Side-chain choices in an antibody Fv against a MarR family regulator

The starting design is an antibody Fv that sits against helices and a connecting loop of a DNA-binding MarR family transcriptional regulator from Salinicoccus.

Target sequence: MDNSNLDDRLCFNLYNIQRRVNRFYSDHVLHDTDLTYTQYLVLTLLWQHEKLNLKSVAELLQLDNATVSPLVKRIESAGYVKREKDIYDQRHVYITATEAGKELEEKIGRRHTLFIDNLSLEADEIQGLLDTLKQIDSNLNKLKTTQH

Starting design: VH: QVQLVQSGAEVKKPGSSVKVSCKASGGIVFSKRISWVRQAPGQGLEWMGWIRAKRGEKNYAQKFQGRVIITADESSNTAYMELNSLKSEDTAVYYCAKGVNVFVYSKGRLLLIQIDIWGQGTMVTVSS VL: DIVLTQTPLSLPVSLGDQASISCRSSQSIENSYGNTYLHWYLQKPGQSPKLLIYKVSIPLSGVPDRFSGSGSGTDFTLKISRVEAEDLGVYFCSQRAKGATRTFGAGTKLELK

The two are predicted to dock like this:
Amino acid sequence: MDNSNLDDRLCFNLYNIQRRVNRFYSDHVLHDTDLTYTQYLVLTLLWQHEKLNLKSVAELLQLDNATVSPLVKRIESAGYVKREKDIYDQRHVYITATEAGKELEEKIGRRHTLFIDNLSLEADEIQGLLDTLKQIDSNLNKLKTTQH
Amino acid sequence: QVQLVQSGAEVKKPGSSVKVSCKASGGIVFSKRISWVRQAPGQGLEWMGWIRAKRGEKNYAQKFQGRVIITADESSNTAYMELNSLKSEDTAVYYCAKGVNVFVYSKGRLLLIQIDIWGQGTMVTVSS
Amino acid sequence: DIVLTQTPLSLPVSLGDQASISCRSSQSIENSYGNTYLHWYLQKPGQSPKLLIYKVSIPLSGVPDRFSGSGSGTDFTLKISRVEAEDLGVYFCSQRAKGATRTFGAGTKLELK
Repeated sequence: MDNSNLDDRLCFNLYNIQRRVNRFYSDHVLHDTDLTYTQYLVLTLLWQHEKLNLKSVAELLQLDNATVSPLVKRIESAGYVKREKDIYDQRHVYITATEAGKELEEKIGRRHTLFIDNLSLEADEIQGLLDTLKQIDSNLNKLKTTQH
Repeated sequence: QVQLVQSGAEVKKPGSSVKVSCKASGGIVFSKRISWVRQAPGQGLEWMGWIRAKRGEKNYAQKFQGRVIITADESSNTAYMELNSLKSEDTAVYYCAKGVNVFVYSKGRLLLIQIDIWGQGTMVTVSS
Repeated sequence: DIVLTQTPLSLPVSLGDQASISCRSSQSIENSYGNTYLHWYLQKPGQSPKLLIYKVSIPLSGVPDRFSGSGSGTDFTLKISRVEAEDLGVYFCSQRAKGATRTFGAGTKLELK
């Protein structure tokens, strides 16, 4: 591996692939929905979990609450999610998908699945990549605690 | 949707060879693995190997090394498994299979898993 | 190659019984990241195998709660807490070490006494 060559650098490849995946989702998966990629991730969680509070959304996406709160407000303004107070403790607010948000699940889910299949990777190859990415993330967290 | 259609049943004598075909329809298949698995009557599944023709890659199970040849013809979308020096123990249903990557919900998590799509199976009977 | 040994090979039960099926590997199948690609399949007569449990303990969508998988290292178990008629068939464990090579256990036939 030649680190003087940009095409061989890990950081450039991660940066470039992430940017290209976001563009693909915008152009081919989400193009008729007005959702951003990150808004789509929030909606995906609500398809899986039925209802979540803001803290849980932030934890599952590994983002801070300050990033997630305005994101949820935009999705709510678009009509795809709503906020409801807990019937047992009205200090607790839950986020759920609306009927419009639920109607997107099959269409967007099929497009996402087709995208992954078109990468022509086996499930074990994708899982191995995910395992390596988890290792990198863990090591980056360790570096953060030892830097000044 | 990809479908895998296999050649018909065969009766073979010990010492001969068999070549089973697996024709794909409804999509492009050779950028991913096409696997071969067999099942003797009343017995378990036995993985034989796979081919990933677009990448020029093959892998054979050790038990079948030297007896099995897995090939592909990309122009006809057909994979082949040839098993040589047949013995009565080779009597089995032979399957081709291809993985499809799907996202499934499990215990509050979205997971990527592989679900296999299978050919209908080809019975090969080896008898004297 | 890694060998998977299932016990028992035949498991006669009455409906409502608990069933337990063992799968032992000839060597550890945990990869260097702590993942174990040991799967459980159910095959009904005349059908191809269907995946039930992914990576030791993760049930697929639609798999009833009565199914559970457990284990580590070389020893793995599939349990059915209360057997129903639809659970009858042959259960296989399967492994995919390093992602390229796959092996299967010989199968356990779950059948009525």

Numbering is sequential along each chain, and antibody residues are labelled heavy or light. Heavy Arg33, Arg52 and Arg55 meet an acidic patch formed by target Glu122, Asp124 and Glu125. CDR-H3 lies along target His112, Ile116 and Asp117, while CDR-L1 reaches target Gln127 and Asp131. All structures and outcomes here are computed predictions, untested by experiment.

1. Heavy Phe103, which rests against target His112, is changed to Leu. In this variant, the predicted bond with the target is stronger than in the starting design, and it becomes the running best. The leucine lies against target Gly109 and Arg110, and heavy Leu110 gains contact with target Glu105. The smaller side chain may let the loop settle further along the helix.

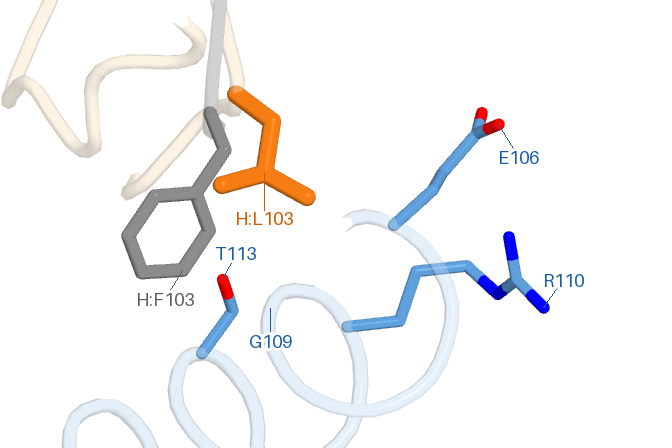
Heavy Phe103 to Leu near target Gly109 and Arg110, with the old side chain in gray overlaid on the new pose, the new one in orange and target residues in blue. Dashes in these pictures mark polar contacts in a single prediction; the text follows the consensus of the predictions, so the two can differ.

2. Heavy Asn101, hydrogen-bonded to target Asp117, becomes Gly. With glycine in place, the target is predicted to be engaged far worse than by the running best. No reliable pose emerges. Removing the amide probably costs the hydrogen bond, and glycine may also loosen the loop.

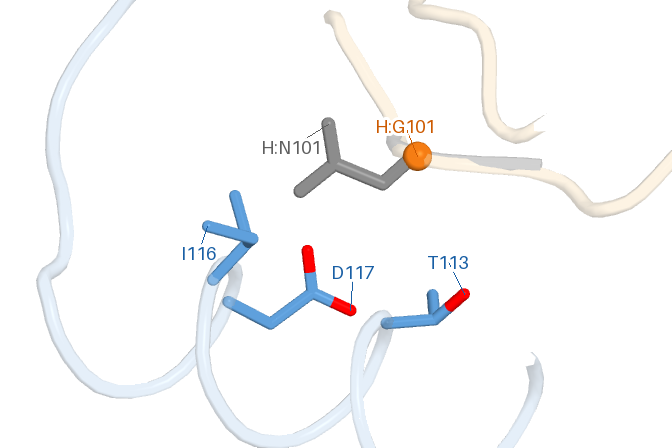
Heavy Asn101 to Gly, with target Thr113, Ile116 and Asp117.

3. This candidate combines heavy Arg55 to Leu with light Thr101 to Pro. The arginine forms a salt bridge with target Glu125, while the threonine has no lasting target contact. Predicted affinity falls sharply relative to the running best, and the binding geometry is uncertain. Lost charge pairing is a plausible cause, but proline could also distort CDR-L3.

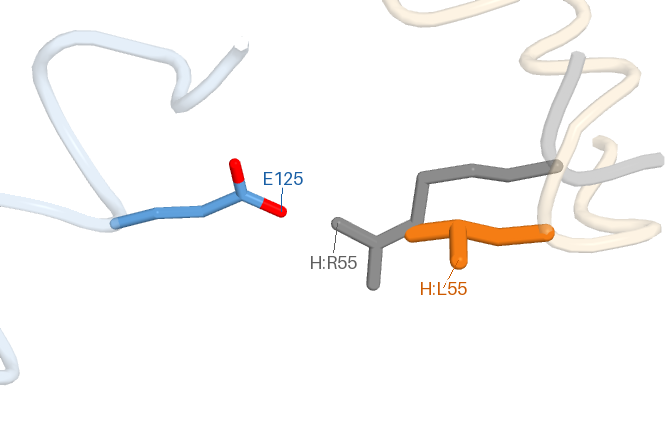
Heavy Arg55 to Leu, with target Glu125.

4. Heavy Gln114, which touches target Ala123 and hydrogen-bonds to its backbone, becomes Pro. In this variant, modelled binding is weaker than in the running best. Proline keeps the touch but cannot donate a hydrogen bond, which may account for the decline.

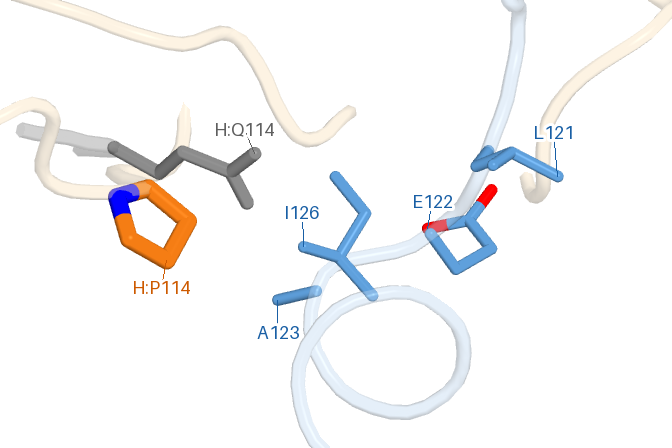
Heavy Gln114 to Pro, with target Glu122, Ala123 and Ile126.

5. Heavy Leu110, lying against target Glu105, becomes Phe. With phenylalanine in place, predicted engagement improves, and the mutation is carried forward. The residue now spans target Glu105 and Glu106 and adds a backbone hydrogen bond to the former. The broad ring probably covers more of the nonpolar stems of these glutamates.

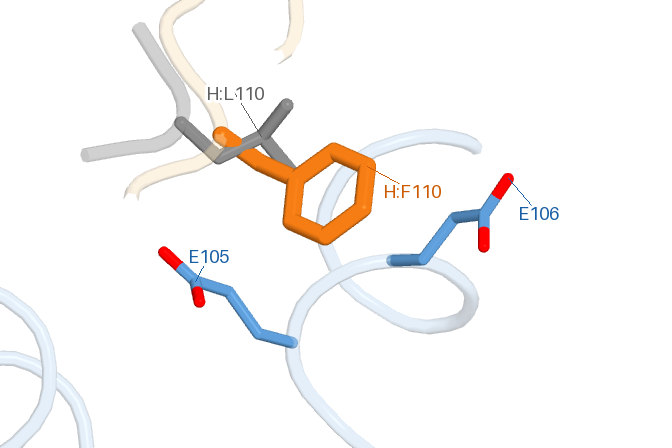
Heavy Leu110 to Phe, with target Glu105 and Glu106.

6. Light Ser32, hydrogen-bonded to target Asp131, becomes Lys. Predicted affinity stays about level, so the running best keeps serine. The lysine only grazes target Asp131 and Gln135, suggesting that a positive charge near an acid adds little unless the two pair closely.

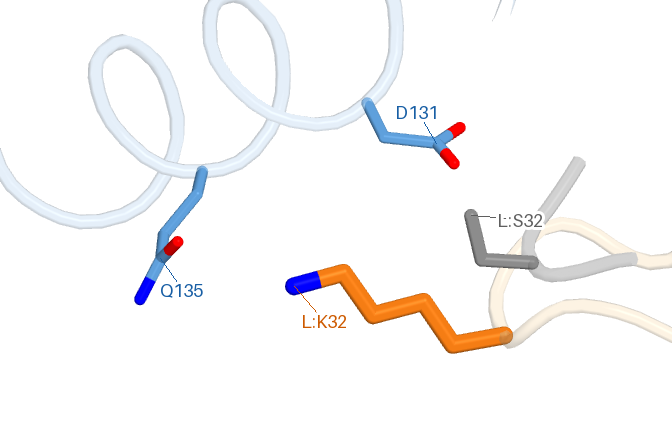
Light Ser32 to Lys, with target Asp131 and Gln135.

7. Heavy Arg52 and heavy Phe110 both become His. The arginine pairs with target Glu125 and hydrogen-bonds to the backbone of target Ser120, while the phenylalanine covers target Glu105 and Glu106. Computed binding is far weaker than in the running best, and the Fv cannot be placed with confidence. Histidine, shorter and mostly neutral, probably replaces arginine poorly, although either mutation could be responsible.

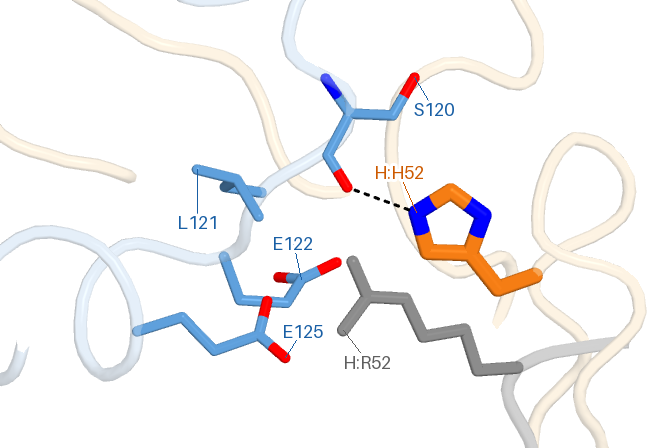
Heavy Arg52 to His, with target Ser120 and Glu125.

8. Heavy Arg33 to Asn accompanies heavy Gly108 to Asp. The arginine contacts target Glu122 and forms a salt bridge with target Asp124, while the glycine brushes target Glu105. With both mutations in place, predicted engagement is far worse than for the running best. There is no dependable pose to inspect, but a lost salt bridge and repulsion between acids could each contribute.

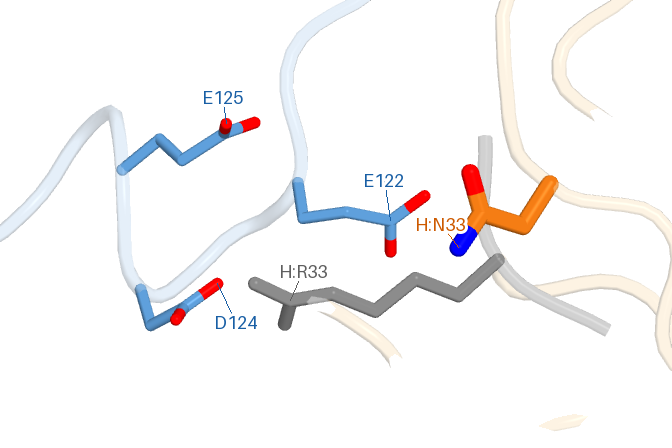
Heavy Arg33 to Asn, with target Glu122, Asp124 and Glu125.

9. Heavy Leu103, seated against target Gly109 and Arg110, becomes Asp. Expected affinity falls relative to the running best. The aspartate hydrogen-bonds to target His112, and heavy Phe110 loses its hold on target Glu105 and Glu106. The charge appears to draw CDR-H3 out of position, a cost that new contacts from heavy Lys32, light Asn31 and light Tyr33 do not offset.

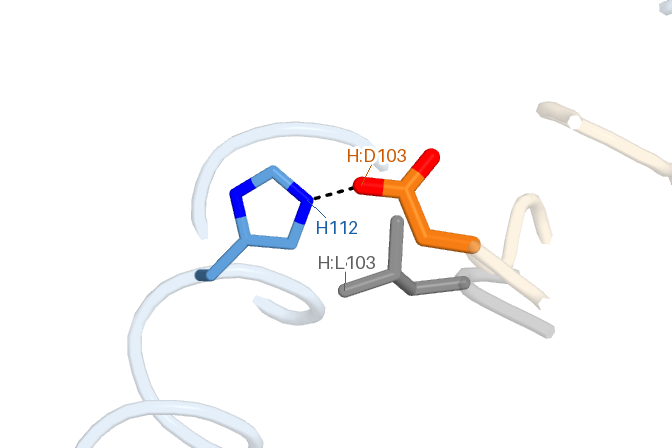
Heavy Leu103 to Asp beside target His112, with the old binder overlaid on the new pose.

10. Heavy Phe110, which covers target Glu105 and Glu106, becomes Arg. In this variant, the predicted bond with the target is far weaker than in the running best, with no trustworthy pose. Despite its acidic neighbours, this position seems to need nonpolar packing more than an opposite charge.

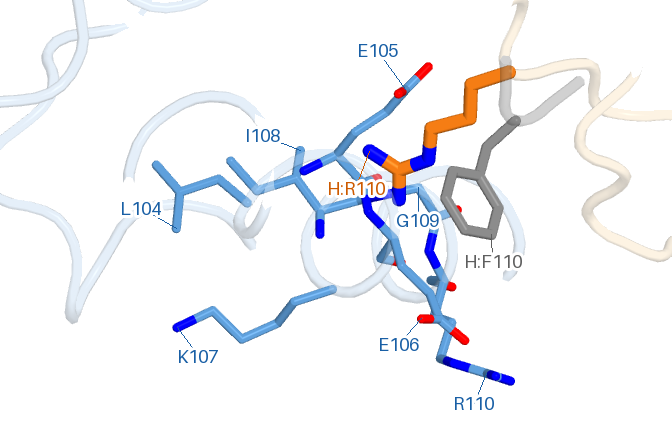
Heavy Phe110 to Arg, overlaid on the earlier pose, with target Glu105, Glu106 and their neighbours.

11. Heavy Lys32, resting on target Ser120 and Glu122, becomes Leu. With leucine in place, the target is predicted to be engaged about as well as by the running best, so lysine stays. Leucine keeps those contacts and adds target Leu121, while light Asn31 loses a hydrogen bond to target Gln127. The lysine's charge therefore looks dispensable.

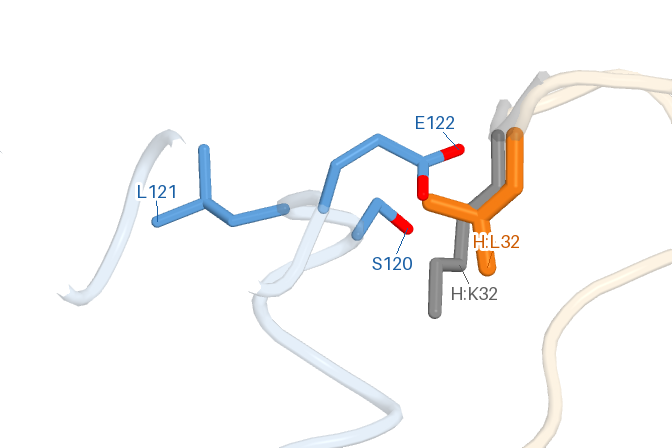
Heavy Lys32 to Leu, with target Ser120, Leu121 and Glu122.

12. This candidate combines heavy Leu112 to Thr with light Tyr33 to Ser. The leucine touches target Thr113 and Ile116. The tyrosine lies across target Gln127, Leu130, Asp131 and Lys134, hydrogen-bonding to the backbone there. Predicted affinity rises, and both mutations join the running best. The threonine touches and hydrogen-bonds to target Thr113, while the serine hydrogen-bonds to target Gln127 and Lys134. Elsewhere, heavy Arg109 gains a hydrogen bond to the backbone of target Trp47, heavy Asn101 now meets target Asp117 through packing and a backbone hydrogen bond, and heavy Ser31 releases target Ser120. Small hydroxyl side chains may fit these polar surfaces better, but neither mutation can be credited alone.

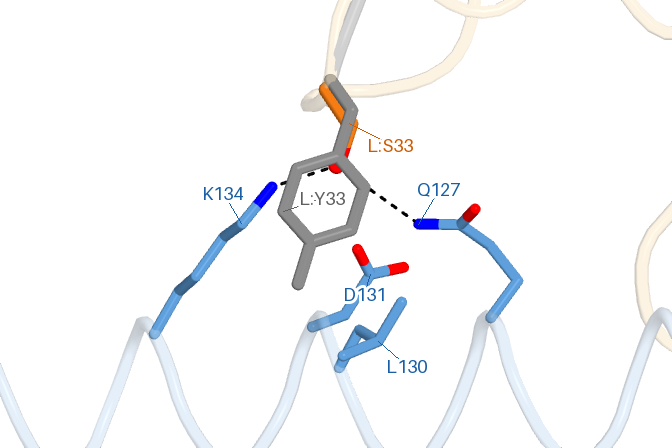
Light Tyr33 to Ser, with target Gln127, Leu130, Asp131 and Lys134.

13. Heavy Arg33 to Lys accompanies heavy Thr112 to Ala. The arginine contacts target Glu122 and pairs with target Asp124, while the threonine hydrogen-bonds to target Thr113. Modelled binding is far weaker than in the running best. Lysine retains the glutamate contacts but lacks the salt bridge, and alanine only skims target His112 and Thr113. Either loss may matter, and positive charge alone does not appear to reproduce arginine's geometry.

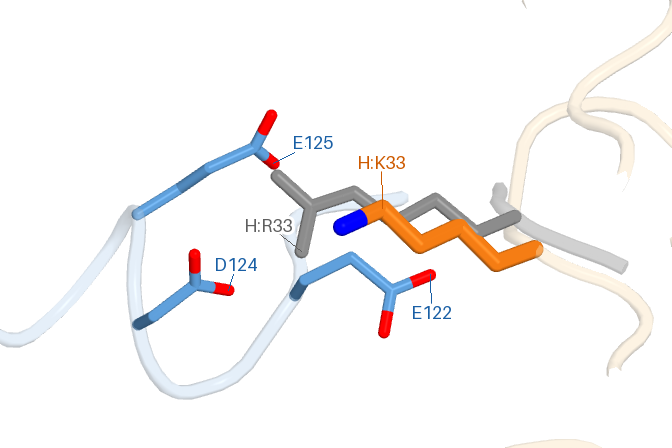
Heavy Arg33 to Lys, with target Glu122, Asp124 and Glu125.

14. Heavy Arg109 becomes Ile. The arginine lies against target Trp47 and Gln48, hydrogen-bonds to the former's backbone and pairs with target Glu105. With isoleucine in place, predicted engagement roughly matches the running best, which keeps arginine. Isoleucine hardly reaches these residues, so the contacts do not explain the tie.

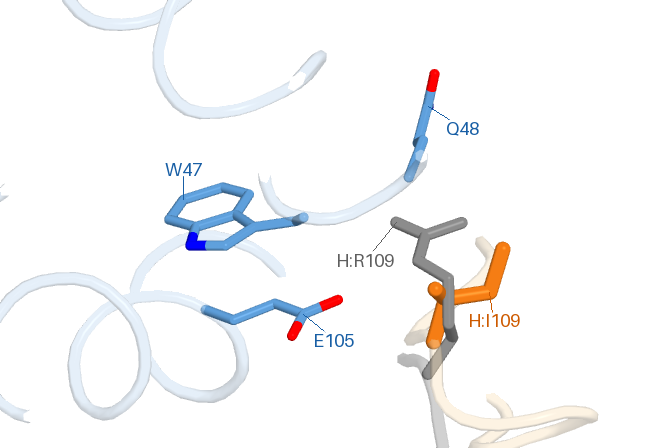
Heavy Arg109 to Ile, with target Trp47, Gln48 and Glu105.

15. Heavy Thr112, which touches and hydrogen-bonds to target Thr113, becomes Ser. Computed affinity stays about level, and threonine is retained. Serine preserves the hydrogen bond, and heavy Leu103 gains contact with target Glu106. Threonine's methyl group thus seems to contribute little.

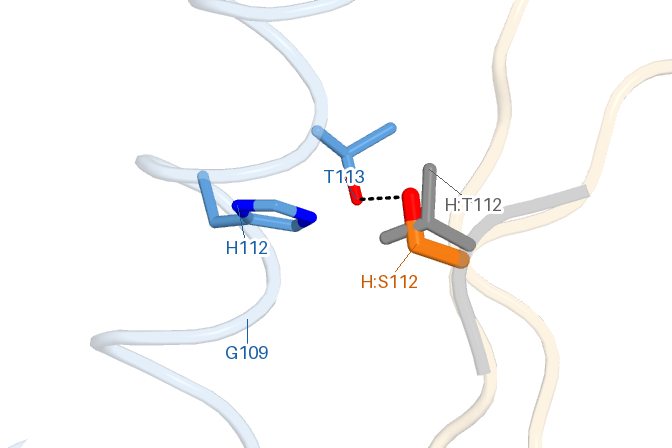
Heavy Thr112 to Ser, with target Gly109, His112 and Thr113.

16. Heavy Arg52 to Asp is combined with heavy Val102 to Tyr. The arginine holds target Ser120 and Glu125, while the valine scarcely reaches target Thr113. In this variant, predicted binding is far weaker than in the running best, and no pose is convincing. Aspartate probably repels the acidic patch, though the bulky tyrosine could also crowd the helix.

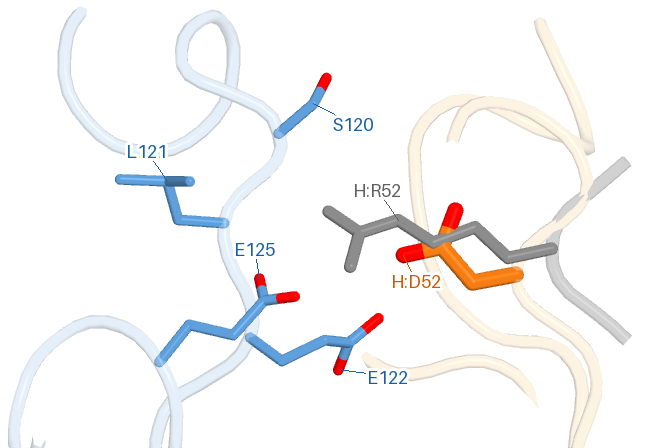
Heavy Arg52 to Asp, overlaid on the earlier pose, with target Ser120, Glu122 and Glu125.

17. Light Ser33, hydrogen-bonded to target Gln127 and Lys134, becomes Pro. With proline in place, the target is predicted to be engaged about as well as by the running best, so serine remains. Proline makes no consistent contact, and hydrogen bonds from heavy Arg109 to target Trp47 and from light Ser32 to target Asp131 disappear. The contacts leave the tie unexplained, though these bonds may simply be worth little.

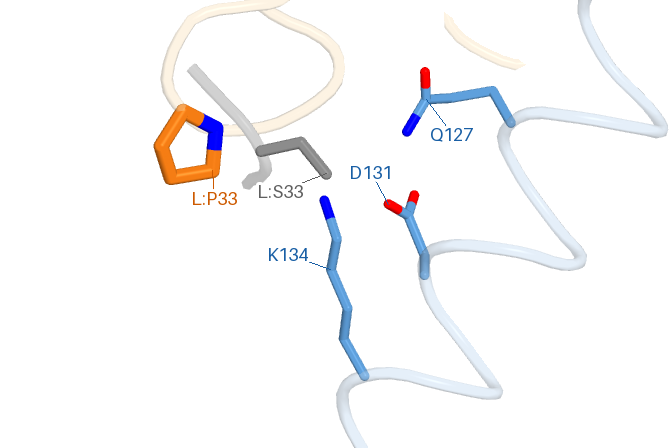
Light Ser33 to Pro, with target Gln127, Asp131 and Lys134.

The best design overall is candidate 12, carrying heavy Phe103 to Leu, heavy Leu110 to Phe, heavy Leu112 to Thr and light Tyr33 to Ser. It is predicted to bind far better than the starting design, with a confidently modelled interface.

Final design: VH: QVQLVQSGAEVKKPGSSVKVSCKASGGIVFSKRISWVRQAPGQGLEWMGWIRAKRGEKNYAQKFQGRVIITADESSNTAYMELNSLKSEDTAVYYCAKGVNVLVYSKGRFLTIQIDIWGQGTMVTVSS VL: DIVLTQTPLSLPVSLGDQASISCRSSQSIENSSGNTYLHWYLQKPGQSPKLLIYKVSIPLSGVPDRFSGSGSGTDFTLKISRVEAEDLGVYFCSQRAKGATRTFGAGTKLELK

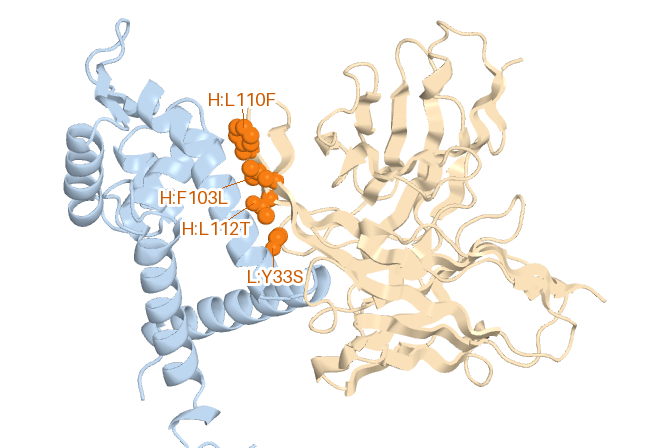
The final complex, with the target in pale blue, the Fv in pale orange and side chains that differ from the start as orange spheres.

Against this target, the predictions favor arginines at heavy 33, 52 and 55, facing target Asp124 and Glu125. Every candidate that replaces one fares far worse, although each also carries a second mutation. In CDR-H3, they favor leucine at heavy 103 and phenylalanine at heavy 110 for nonpolar packing, with heavy Asn101 and heavy Gln114 preserved. A small hydroxyl residue, Thr or Ser, suits heavy 112 opposite target Thr113, at least alongside serine at light 33.

Heavy 32, heavy 109, light 32 and light 33 each tolerate a quite different side chain. The changes to avoid, according to the predictions, are shortening or reversing the charges that face the acidic patch, placing Gly at heavy 101 or Pro at heavy 114, and introducing charge where CDR-H3 packs against the helix, as with Asp at heavy 103 or Arg at heavy 110.